# Mutations in a minibinder against a DinB family protein

The target was a DinB family protein from Mucilaginibacter.

Target sequence: MKAELIAQYKAGLKMLADVVEKCPGSLWANNEYESAYWRIAYHALFYTSFYLAGSPDVFIPWEKHRLNYNFMGPVAHDNQPIVVTDIYTKAEILAYTETIANSLESQVEDTKYNELCGFNWVPLSRFGLHLYTIRHLQHHVGQLTERLHQVGIKGVKWER

Starting binder sequence: MSRPLTLEEQMVAQHSRALRRQVDAAMRAAGGRPLSPETRARFRRIANVYPSAEAEATLREID

Computed backbone of the complex, before any changes:
């Protein structure tokens, strides 16, 4: 079970890296979308890292995490407008992707798959949370892939 | 009985209590010494995940 989960996380992260690498400079921070390309990429990585930690008690955000950057859309959880002052670069996002990928061996090591996960608002087992997290990551890879298609960029490599 | 918390309120509440537990553990380990600037910055970063009045109160204790 662990090896298969790690393989699916790696496949999703590799596809995310591919859509980040392929993104043209004019699309990266384009604000005509509700959420910019880089925001979606970060959001997907943030919640992959967040749920991989197993509970809020263990989670330590990426050293470059900025207030409200984990949310997509125009407002945070308190309905205040999100203020974006700095944009993460592709290099920063790719480095964060690699950090998460390198953590998988230690963070997926879980022998209590049938127990409730450590997030009390998520009604899933620890195993269910891994499936949820992989699904969430791939959902956003799909969003970004479609944005590339809309500007004529193809060839995002499917990973199994 | 008060209304049930929304999912968002549950997220914020659990995260704020987790920050409180981490800060309390760090203060116990420090044995009364001030926490390092790096540790305080890490706790600010944690609080920035789901900001709340409880999280801010926790951080004021280590300023």
């Amino acid at each position: 079970m662990k090896a298969e989960l790690i393989a699916q996380y790696k496949a999703g992260l590799k596809m995310l890296a591919d859509v980040v690498e392929k993104c043209p400079g004019s699309l990266w921070a384009n604000n005509e979308y509700e959420s910019a390309y880089w925001r979606i990429a970060y959001h997907a990585l943030f919640y992959t890292s967040f749920y991989l930690a197993g509970s809020p008690d263990v989670f330590i955000p990426w050293e470059k995490h900025r207030l409200n950057y984990n949310f997509m859309g125009p407002v945070a959880h308190d309905n205040q407008p999100i203020v974006v002052t700095d944009i993460y670069t592709k290099a920063e996002i790719l480095a964060y992707t690699e950090t998460i990928a390198n953590s998988l061996e230690s963070q997926v090591e879980d022998t209590k798959y049938n127990e409730l996960c450590g997030f009390n608002w998520v009604p899933l087992s620890r195993f269910g949370l891994h499936l949820y997290t992989i699904r969430h990551l791939q959902h956003h890879v799909g969003q970004l892939t479609e944005r590339l298609h809309q500007v004529g960029i193809k060839g995002v490599k499917w990973e199994r | 009985m008060s209304r049930p918390l929304t999912l968002e309120e549950q997220m914020v509440a659990q995260h704020s209590r987790a920050l409180r537990r981490q800060v309390d553990a760090a203060m116990r380990a420090a044995g009364g010494r001030p926490l390092s600037p790096e540790t305080r910055a890490r706790f600010r970063r944690i609080a920035n995940v789901y900001p709340s009045a409880e999280a801010e109160a926790t951080l004021r204790e280590i300023d």

None of these binders was made or assayed, so every structure and effect on binding is a prediction.

## Variant 1: E8->D, M11->H and R42->K

Each variant was compared with the template, the best design so far, which at first was the starting binder. In the binder's first helix, E8 lay against target H77 and M11 against target W121; in its second helix, R42 touched target I60. With all three mutated, the variant ranked worse and was set aside.

H11 kept the W121 contact and added a hydrogen bond to it, K42 still reached I60, and the shorter D8 had no lasting partner. The new hydrogen bond evidently did not ensure a gain, but no single mutation could be blamed.

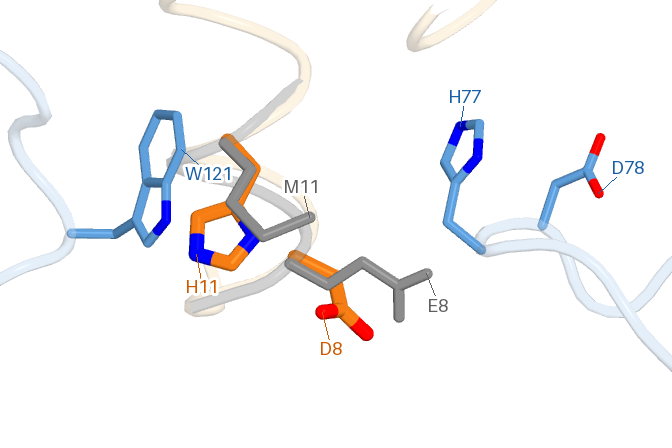
Binder mutations M11->H and E8->D near target H77, D78 and W121, with old side chains in gray, new ones in orange and target residues in blue. These views use one predicted model apiece and draw its polar contacts as dashes; the discussion ignores those that don't recur across predictions.

## Variant 2: A18->Y

Binder A18, in the first helix, rested against target P56 and D57. Tyrosine in its place scored far below the template.

The complex could not be modelled reliably. An alanine that touches the target lies close to it, so there was probably no room for an aromatic ring.

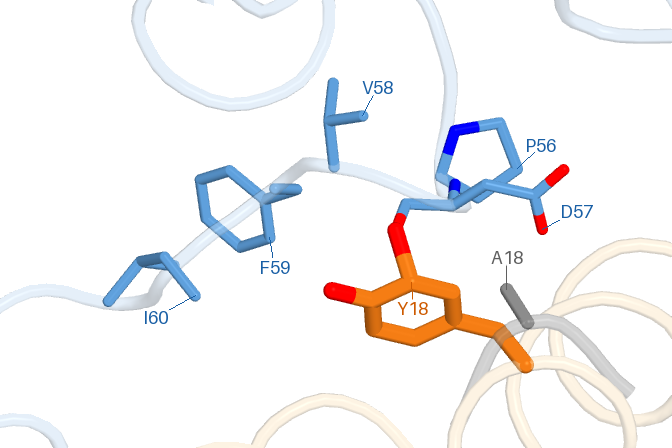
A18->Y beside the target loop from P56 to I60.

## Variant 3: E8->A

Binder E8, the neighbor of target H77, was next cut back to alanine. Predicted affinity was essentially unchanged, and the template stayed.

A8 only grazed H77, while binder L7 settled against target W121. Either the glutamate contributed little or the new contact made up for its loss.

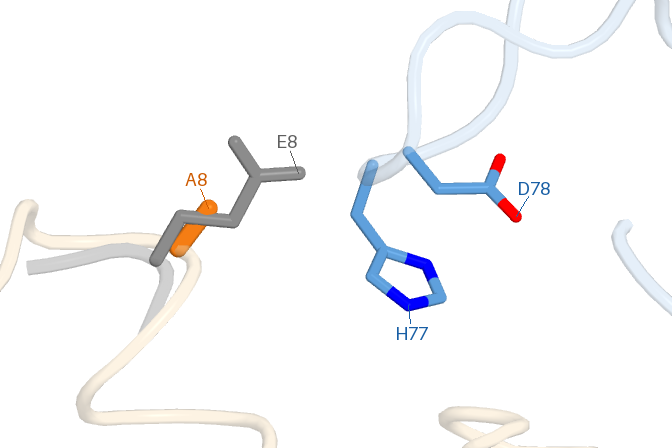
E8->A with target H77 and D78.

## Variant 4: L7->P, Q10->R and M11->R

Early in the binder's first helix, L7 brushed target W121, Q10 brushed N120 and W121, and M11 lay against W121. The calculation favored the triple mutant, which became the template.

P7 remained marginal, R10 made fuller contact with N120 and W121, and R11 kept the W121 contact. Elsewhere, binder Y50 gained packing against target Y47, and binder Q14 lost touch with target F119. Arginine can lay its long chain and flat, charged tip along a tryptophan ring, which may have helped, though the credit belonged to the three mutations together.

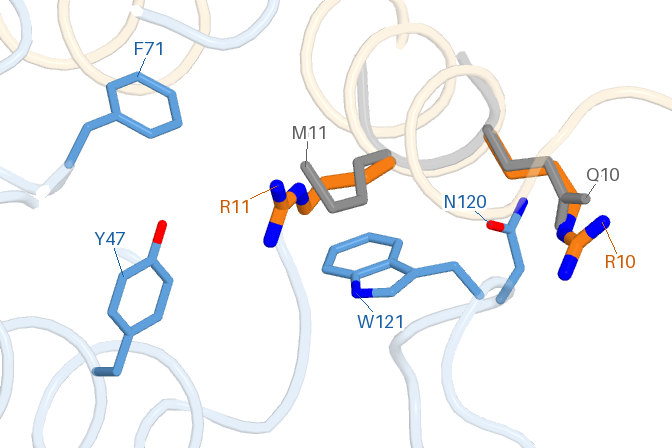
M11->R and Q10->R with target Y47, F71, N120 and W121.

## Variant 5: R45->Q

From the binder's second helix, R45 hydrogen-bonded to the backbone of target P61 and W62 and lay along P61 and E63. Glutamine here decreased predicted affinity sharply.

Q45 kept the packing and bonded to the backbone of W62, E63 and H65, but no longer to that of P61. Binder V49 gained contact with target F59 and lost its backbone hydrogen bond to target N70. A shorter, neutral side chain apparently could not replace arginine, even with other hydrogen bonds available.

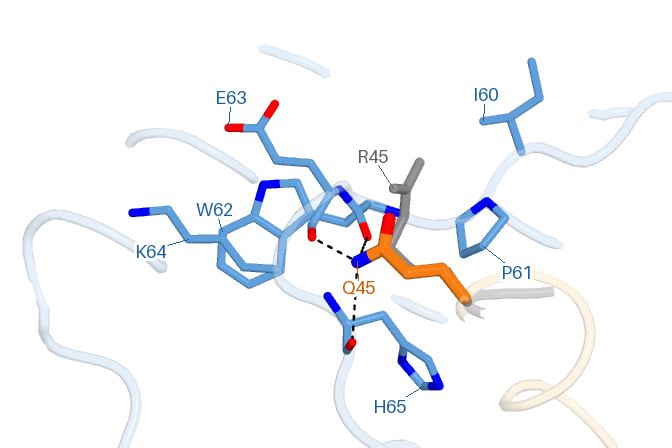
R45->Q against the target segment from I60 to H65.

## Variant 6: P51->E

Binder P51, in the loop after the second helix, touched target L67 and H77 and made a backbone hydrogen bond to H77. The glutamate variant ranked far worse.

No trustworthy binding geometry emerged. Proline's ring restrains the backbone and offers a nonpolar surface to leucine, and a flexible, charged residue plausibly gave up both advantages.

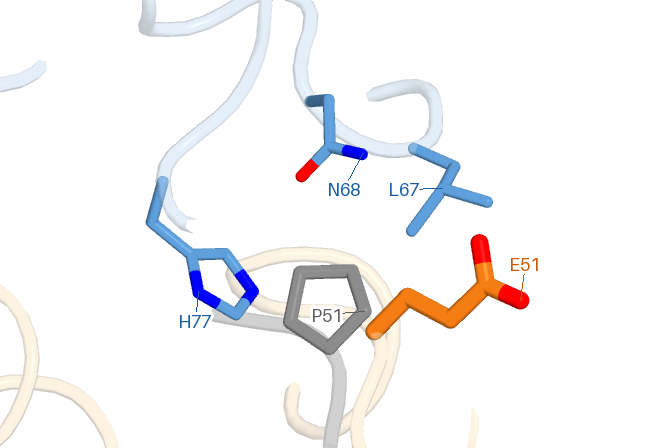
P51->E near target L67, N68 and H77.

## Variant 7: R45->V

Valine replaced binder R45, which bonded to the backbone of target P61 and W62 and touched P61 and E63. The calculation strongly disfavored it.

V45 touched P61 and H65, but its side chain could form no hydrogen bonds. Binder V49 again gained target F59 and lost its bond to N70, and binder Y50 lost its packing against target Y47. Nonpolar contact alone seemed a poor substitute for arginine's bonds.

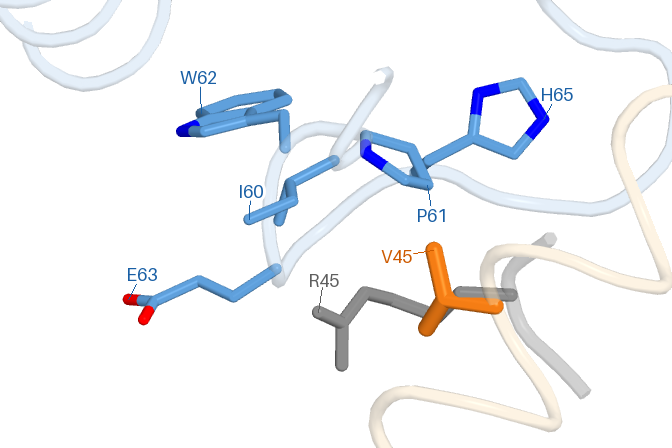
R45->V with target I60, P61, W62, E63 and H65.

## Variant 8: Q22->R

Binder Q22, in the first helix, hydrogen-bonded to the backbone of target D57. With arginine there, predicted affinity increased, and the mutation was carried forward.

R22 bonded to the backbone of P56, D57, V58 and F59 and lay against D57 and V58. Binder R45 also gained contact with target H65. Loops often leave backbone carbonyls exposed, and arginine's long reach and branched hydrogen-bond donor probably suited this one, as might its positive charge beside D57.

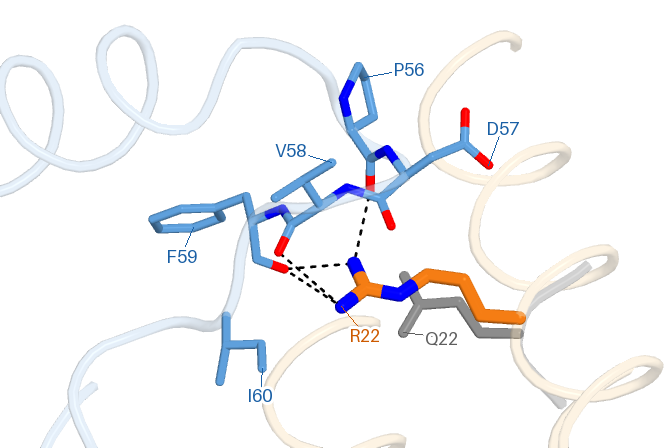
Q22->R along the target loop from P56 to I60.

## Variant 9: R21->M

Binder R21, also in the first helix, formed a salt bridge with target D57. The methionine variant scored below the template.

M21 made no persistent contact with the target. Methionine is long but uncharged, so the lost charge pair was the likely cost.

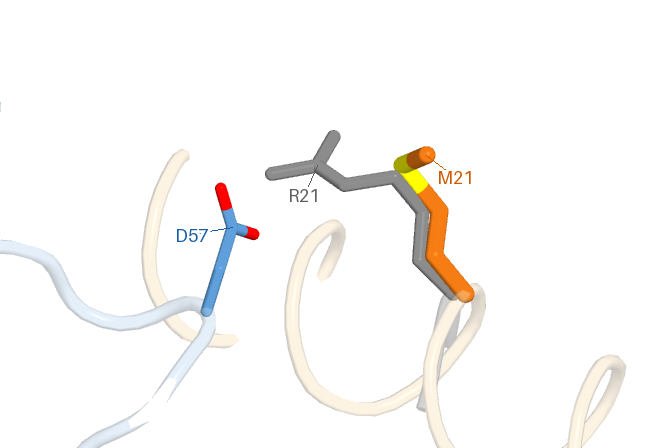
R21->M opposite target D57.

## Variant 10: R45->K

Binder R45 now touched target H65 as well as P61 and E63, and still bonded to the backbone of P61 and W62. Lysine, which preserved its charge, brought a large decrease in predicted affinity.

K45 touched P61 and E63, but its hydrogen bonding shifted to the E63 backbone, and binder R42 lost contact with target I60. Positive charge was therefore not enough; the site seemed to depend on the shape of arginine's guanidinium group.

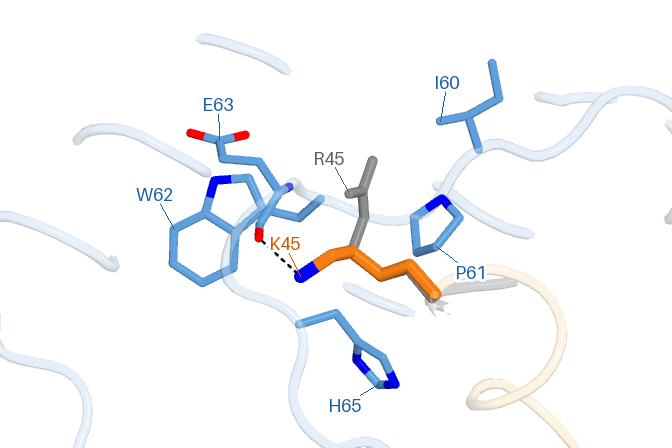
R45->K with target I60, P61, W62, E63 and H65.

## Variant 11: R10->Q

In the current template, binder R10 bonded to the backbone of target N120 and touched N120 and W121. Restoring the original glutamine left the ranking about level, and R10 was retained.

Q10 kept only the W121 contact. The interactions with N120 thus appeared dispensable, suggesting that the gain in variant 4 owed more to the mutations at positions 7 or 11.

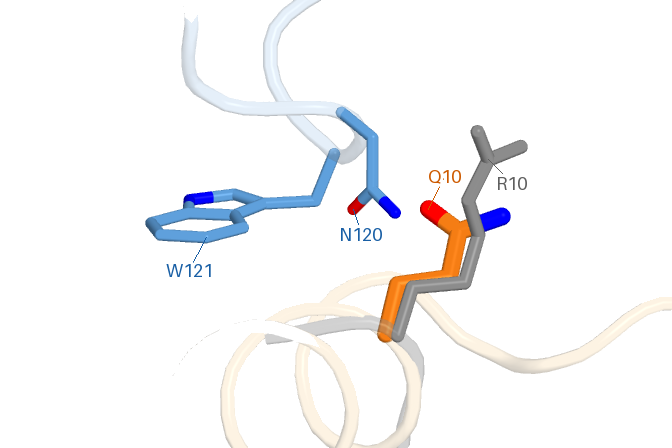
R10->Q beside target N120 and W121.

## Variant 12: R11->N

Binder R11 lay against target W121. The calculation disfavored asparagine in its place.

N11 still touched W121, so the contacts alone did not explain the decline. A short, neutral amide may interact less well with the ring than arginine does.

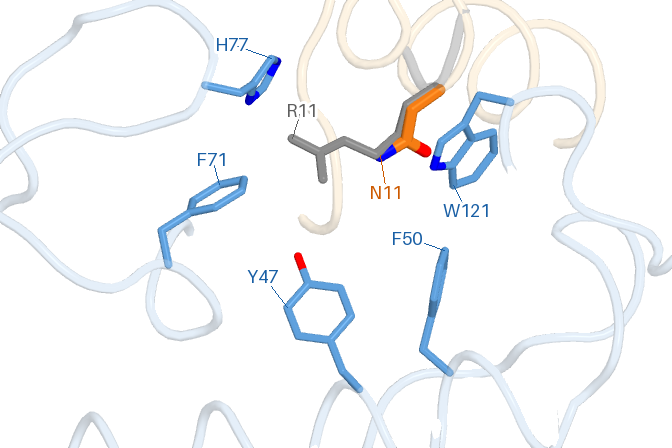
R11->N among target Y47, F50, F71, H77 and W121.

## Variant 13: R45->I

Isoleucine was placed at binder position 45, where arginine bonded to the target's P61 and W62 backbone and touched P61, E63 and H65. It ranked worse than the template.

I45 kept contact with P61 and E63 but lost H65 and the hydrogen bonds, and binder R42 no longer touched target I60. Every replacement for R45 lacked the bond to the P61 backbone, a possible common cause. The contacts did not show why isoleucine cost less than the others.

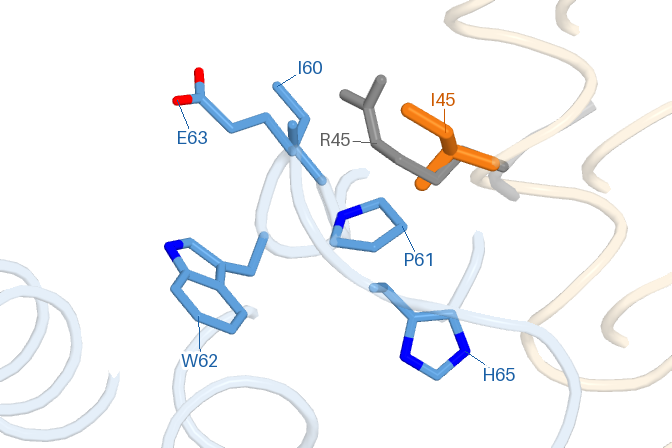
R45->I with target I60, P61, W62, E63 and H65.

## Variant 14: R11->I, R21->H and R22->Y

Three arginines of the binder's first helix were mutated together: R11 on target W121, R21 paired with target D57, and R22 bonded to the target backbone from P56 to F59. The variant scored far below the template.

Its placement on the target was too uncertain to assign contacts. Removing so much positive charge and hydrogen-bonding capacity probably undermined this helix's hold, though the separate effects were unresolved.

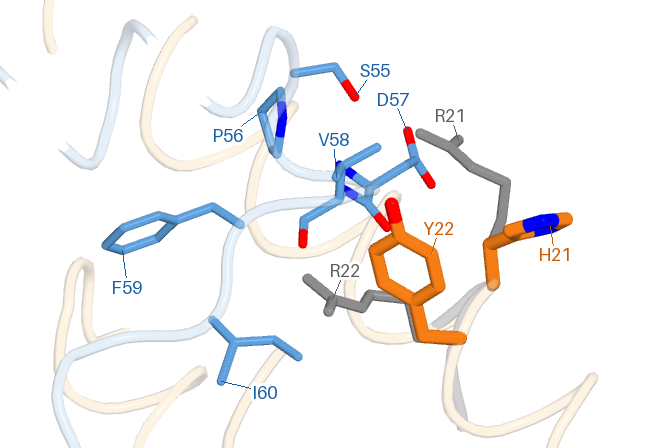
R22->Y and R21->H, laid onto the earlier design's pose, with target S55 through I60.

## Variant 15: H15->Y

Binder H15, midway along the first helix, made only glancing contact with target P56. The tyrosine variant ranked better and took over as the template.

Y15 nestled against both P56 and target F50. Aromatic rings pair well with proline and phenylalanine, and the larger ring likely filled space that histidine had left open. The same residue had fared very differently at position 18, where the fit was presumably already close.

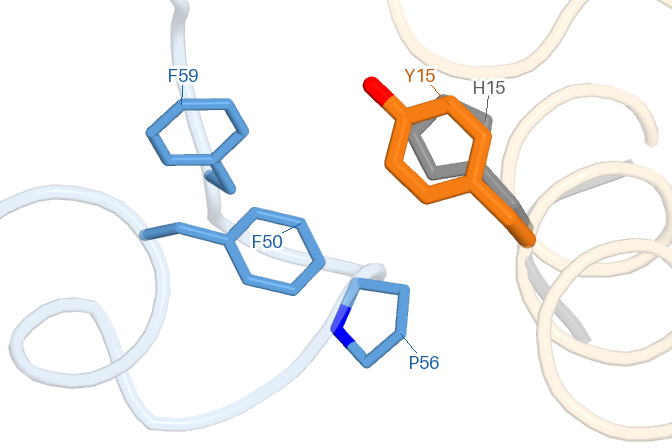
H15->Y with target F50, P56 and F59.

## Variant 16: R22->L

Binder R22 bonded to the backbone of target P56, D57 and F59 and touched D57 and V58. On mutation to leucine, predicted affinity decreased steeply.

L22 just skimmed D57. Since glutamine and arginine had both bonded to this loop, the position appeared to need a side-chain hydrogen-bond donor, which leucine lacks.

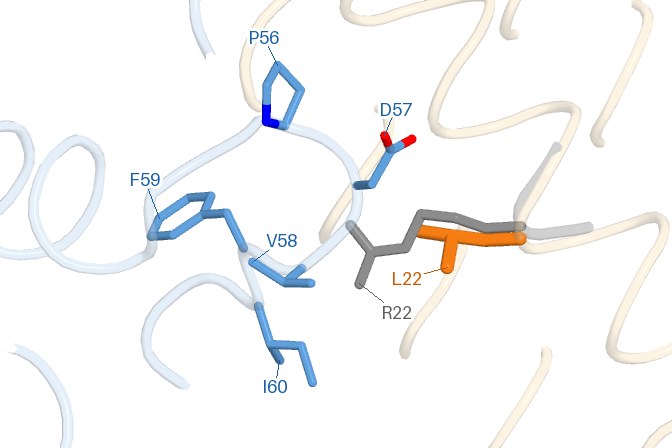
R22->L beside the target loop from P56 to I60.

## Variant 17: R11->V, V49->Q and P51->T

Binder R11 touched target W121, while V49, at the end of the second helix, lay against target F46 and P61 with a backbone bond to N70. Binder P51 touched target L67 and bonded through its backbone to H77. Mutating all three was heavily disfavored by the calculation.

No dependable model of the complex resulted. Placing a polar glutamine against nonpolar residues and losing the rigid proline were both plausible causes, as was losing R11, but this variant could not distinguish them.

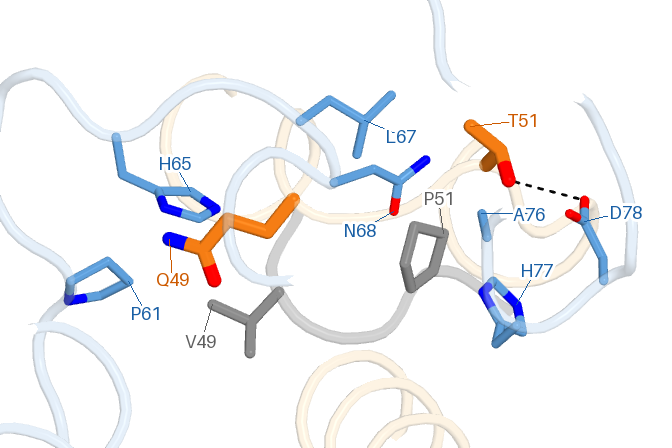
V49->Q and P51->T with target P61, H65, L67, N68, A76, H77 and D78.

## Variant 18: N48->H

Binder N48, in the second helix, rested against target L67. The histidine variant scored about the same as the template, which kept N48.

H48 made the same contact, suggesting that either polar side chain could cover this leucine.

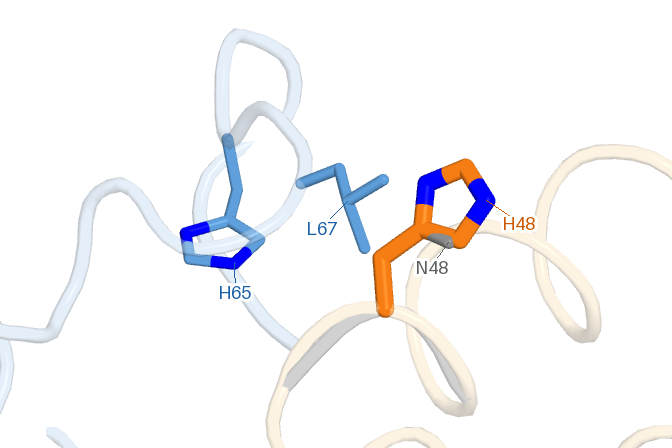
N48->H near target H65 and L67.

## Variant 19: R11->I

Binder R11, against target W121, was mutated to isoleucine, this time alone. Predicted affinity decreased, and the template stood.

I11 still touched W121, but more distant interactions disappeared: binder R45 with target H65, binder V49's backbone bond to target N70, and binder Y50's packing against target Y47. As with asparagine, merely reaching the tryptophan seemed insufficient. A long, charged side chain may have seated the whole binder better.

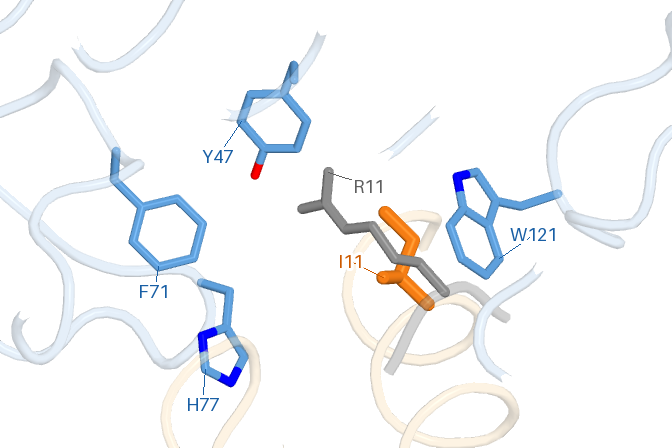
R11->I with target Y47, F71, H77 and W121.

## The final design

The best design was variant 15, carrying L7->P, Q10->R, M11->R, H15->Y and Q22->R. It ranked far better than the starting binder, and its interface was predicted with confidence.

Final binder sequence: MSRPLTPEERRVAQYSRALRRRVDAAMRAAGGRPLSPETRARFRRIANVYPSAEAEATLREID

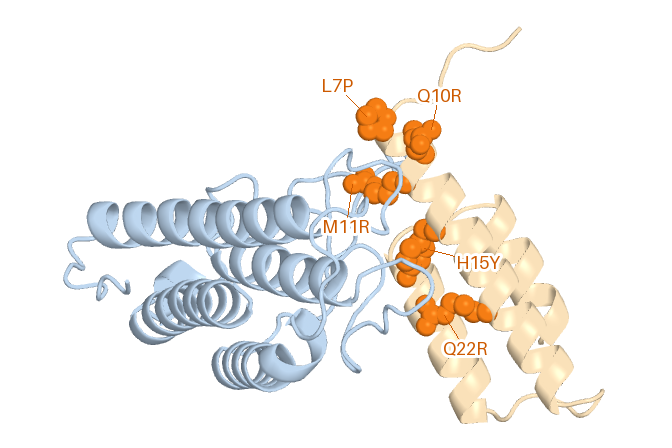
The final complex, with the target in pale blue, the binder in pale orange and side chains that differ from the start as orange spheres.

## What this target wants from a binder

The predictions favored arginine wherever the binder met the backbone of the target's P56 to W62 stretch. Binder R22 bonded to P56, D57 and F59, and binder R45 to P61 and W62, where even lysine was no substitute. They also favored R21 for its salt bridge with target D57, and R11 over asparagine or isoleucine against target W121.

Side-chain size had to match the apparent space, with an aromatic ring at binder position 15 against target F50 and P56, but a small alanine at position 18. Proline was preferred at position 51, beside target L67 and H77. Binder Q14, near target N120 and W121, and V49 and Y50, among the target's aromatic residues, also formed part of the modelled interface, although none was mutated alone. Positions 8, 10 and 48 tolerated the single mutations tried.

The calculations argued against nonpolar residues in place of the arginines at 11, 21, 22 and 45, against a bulky ring at 18, and against glutamate in place of the proline at 51.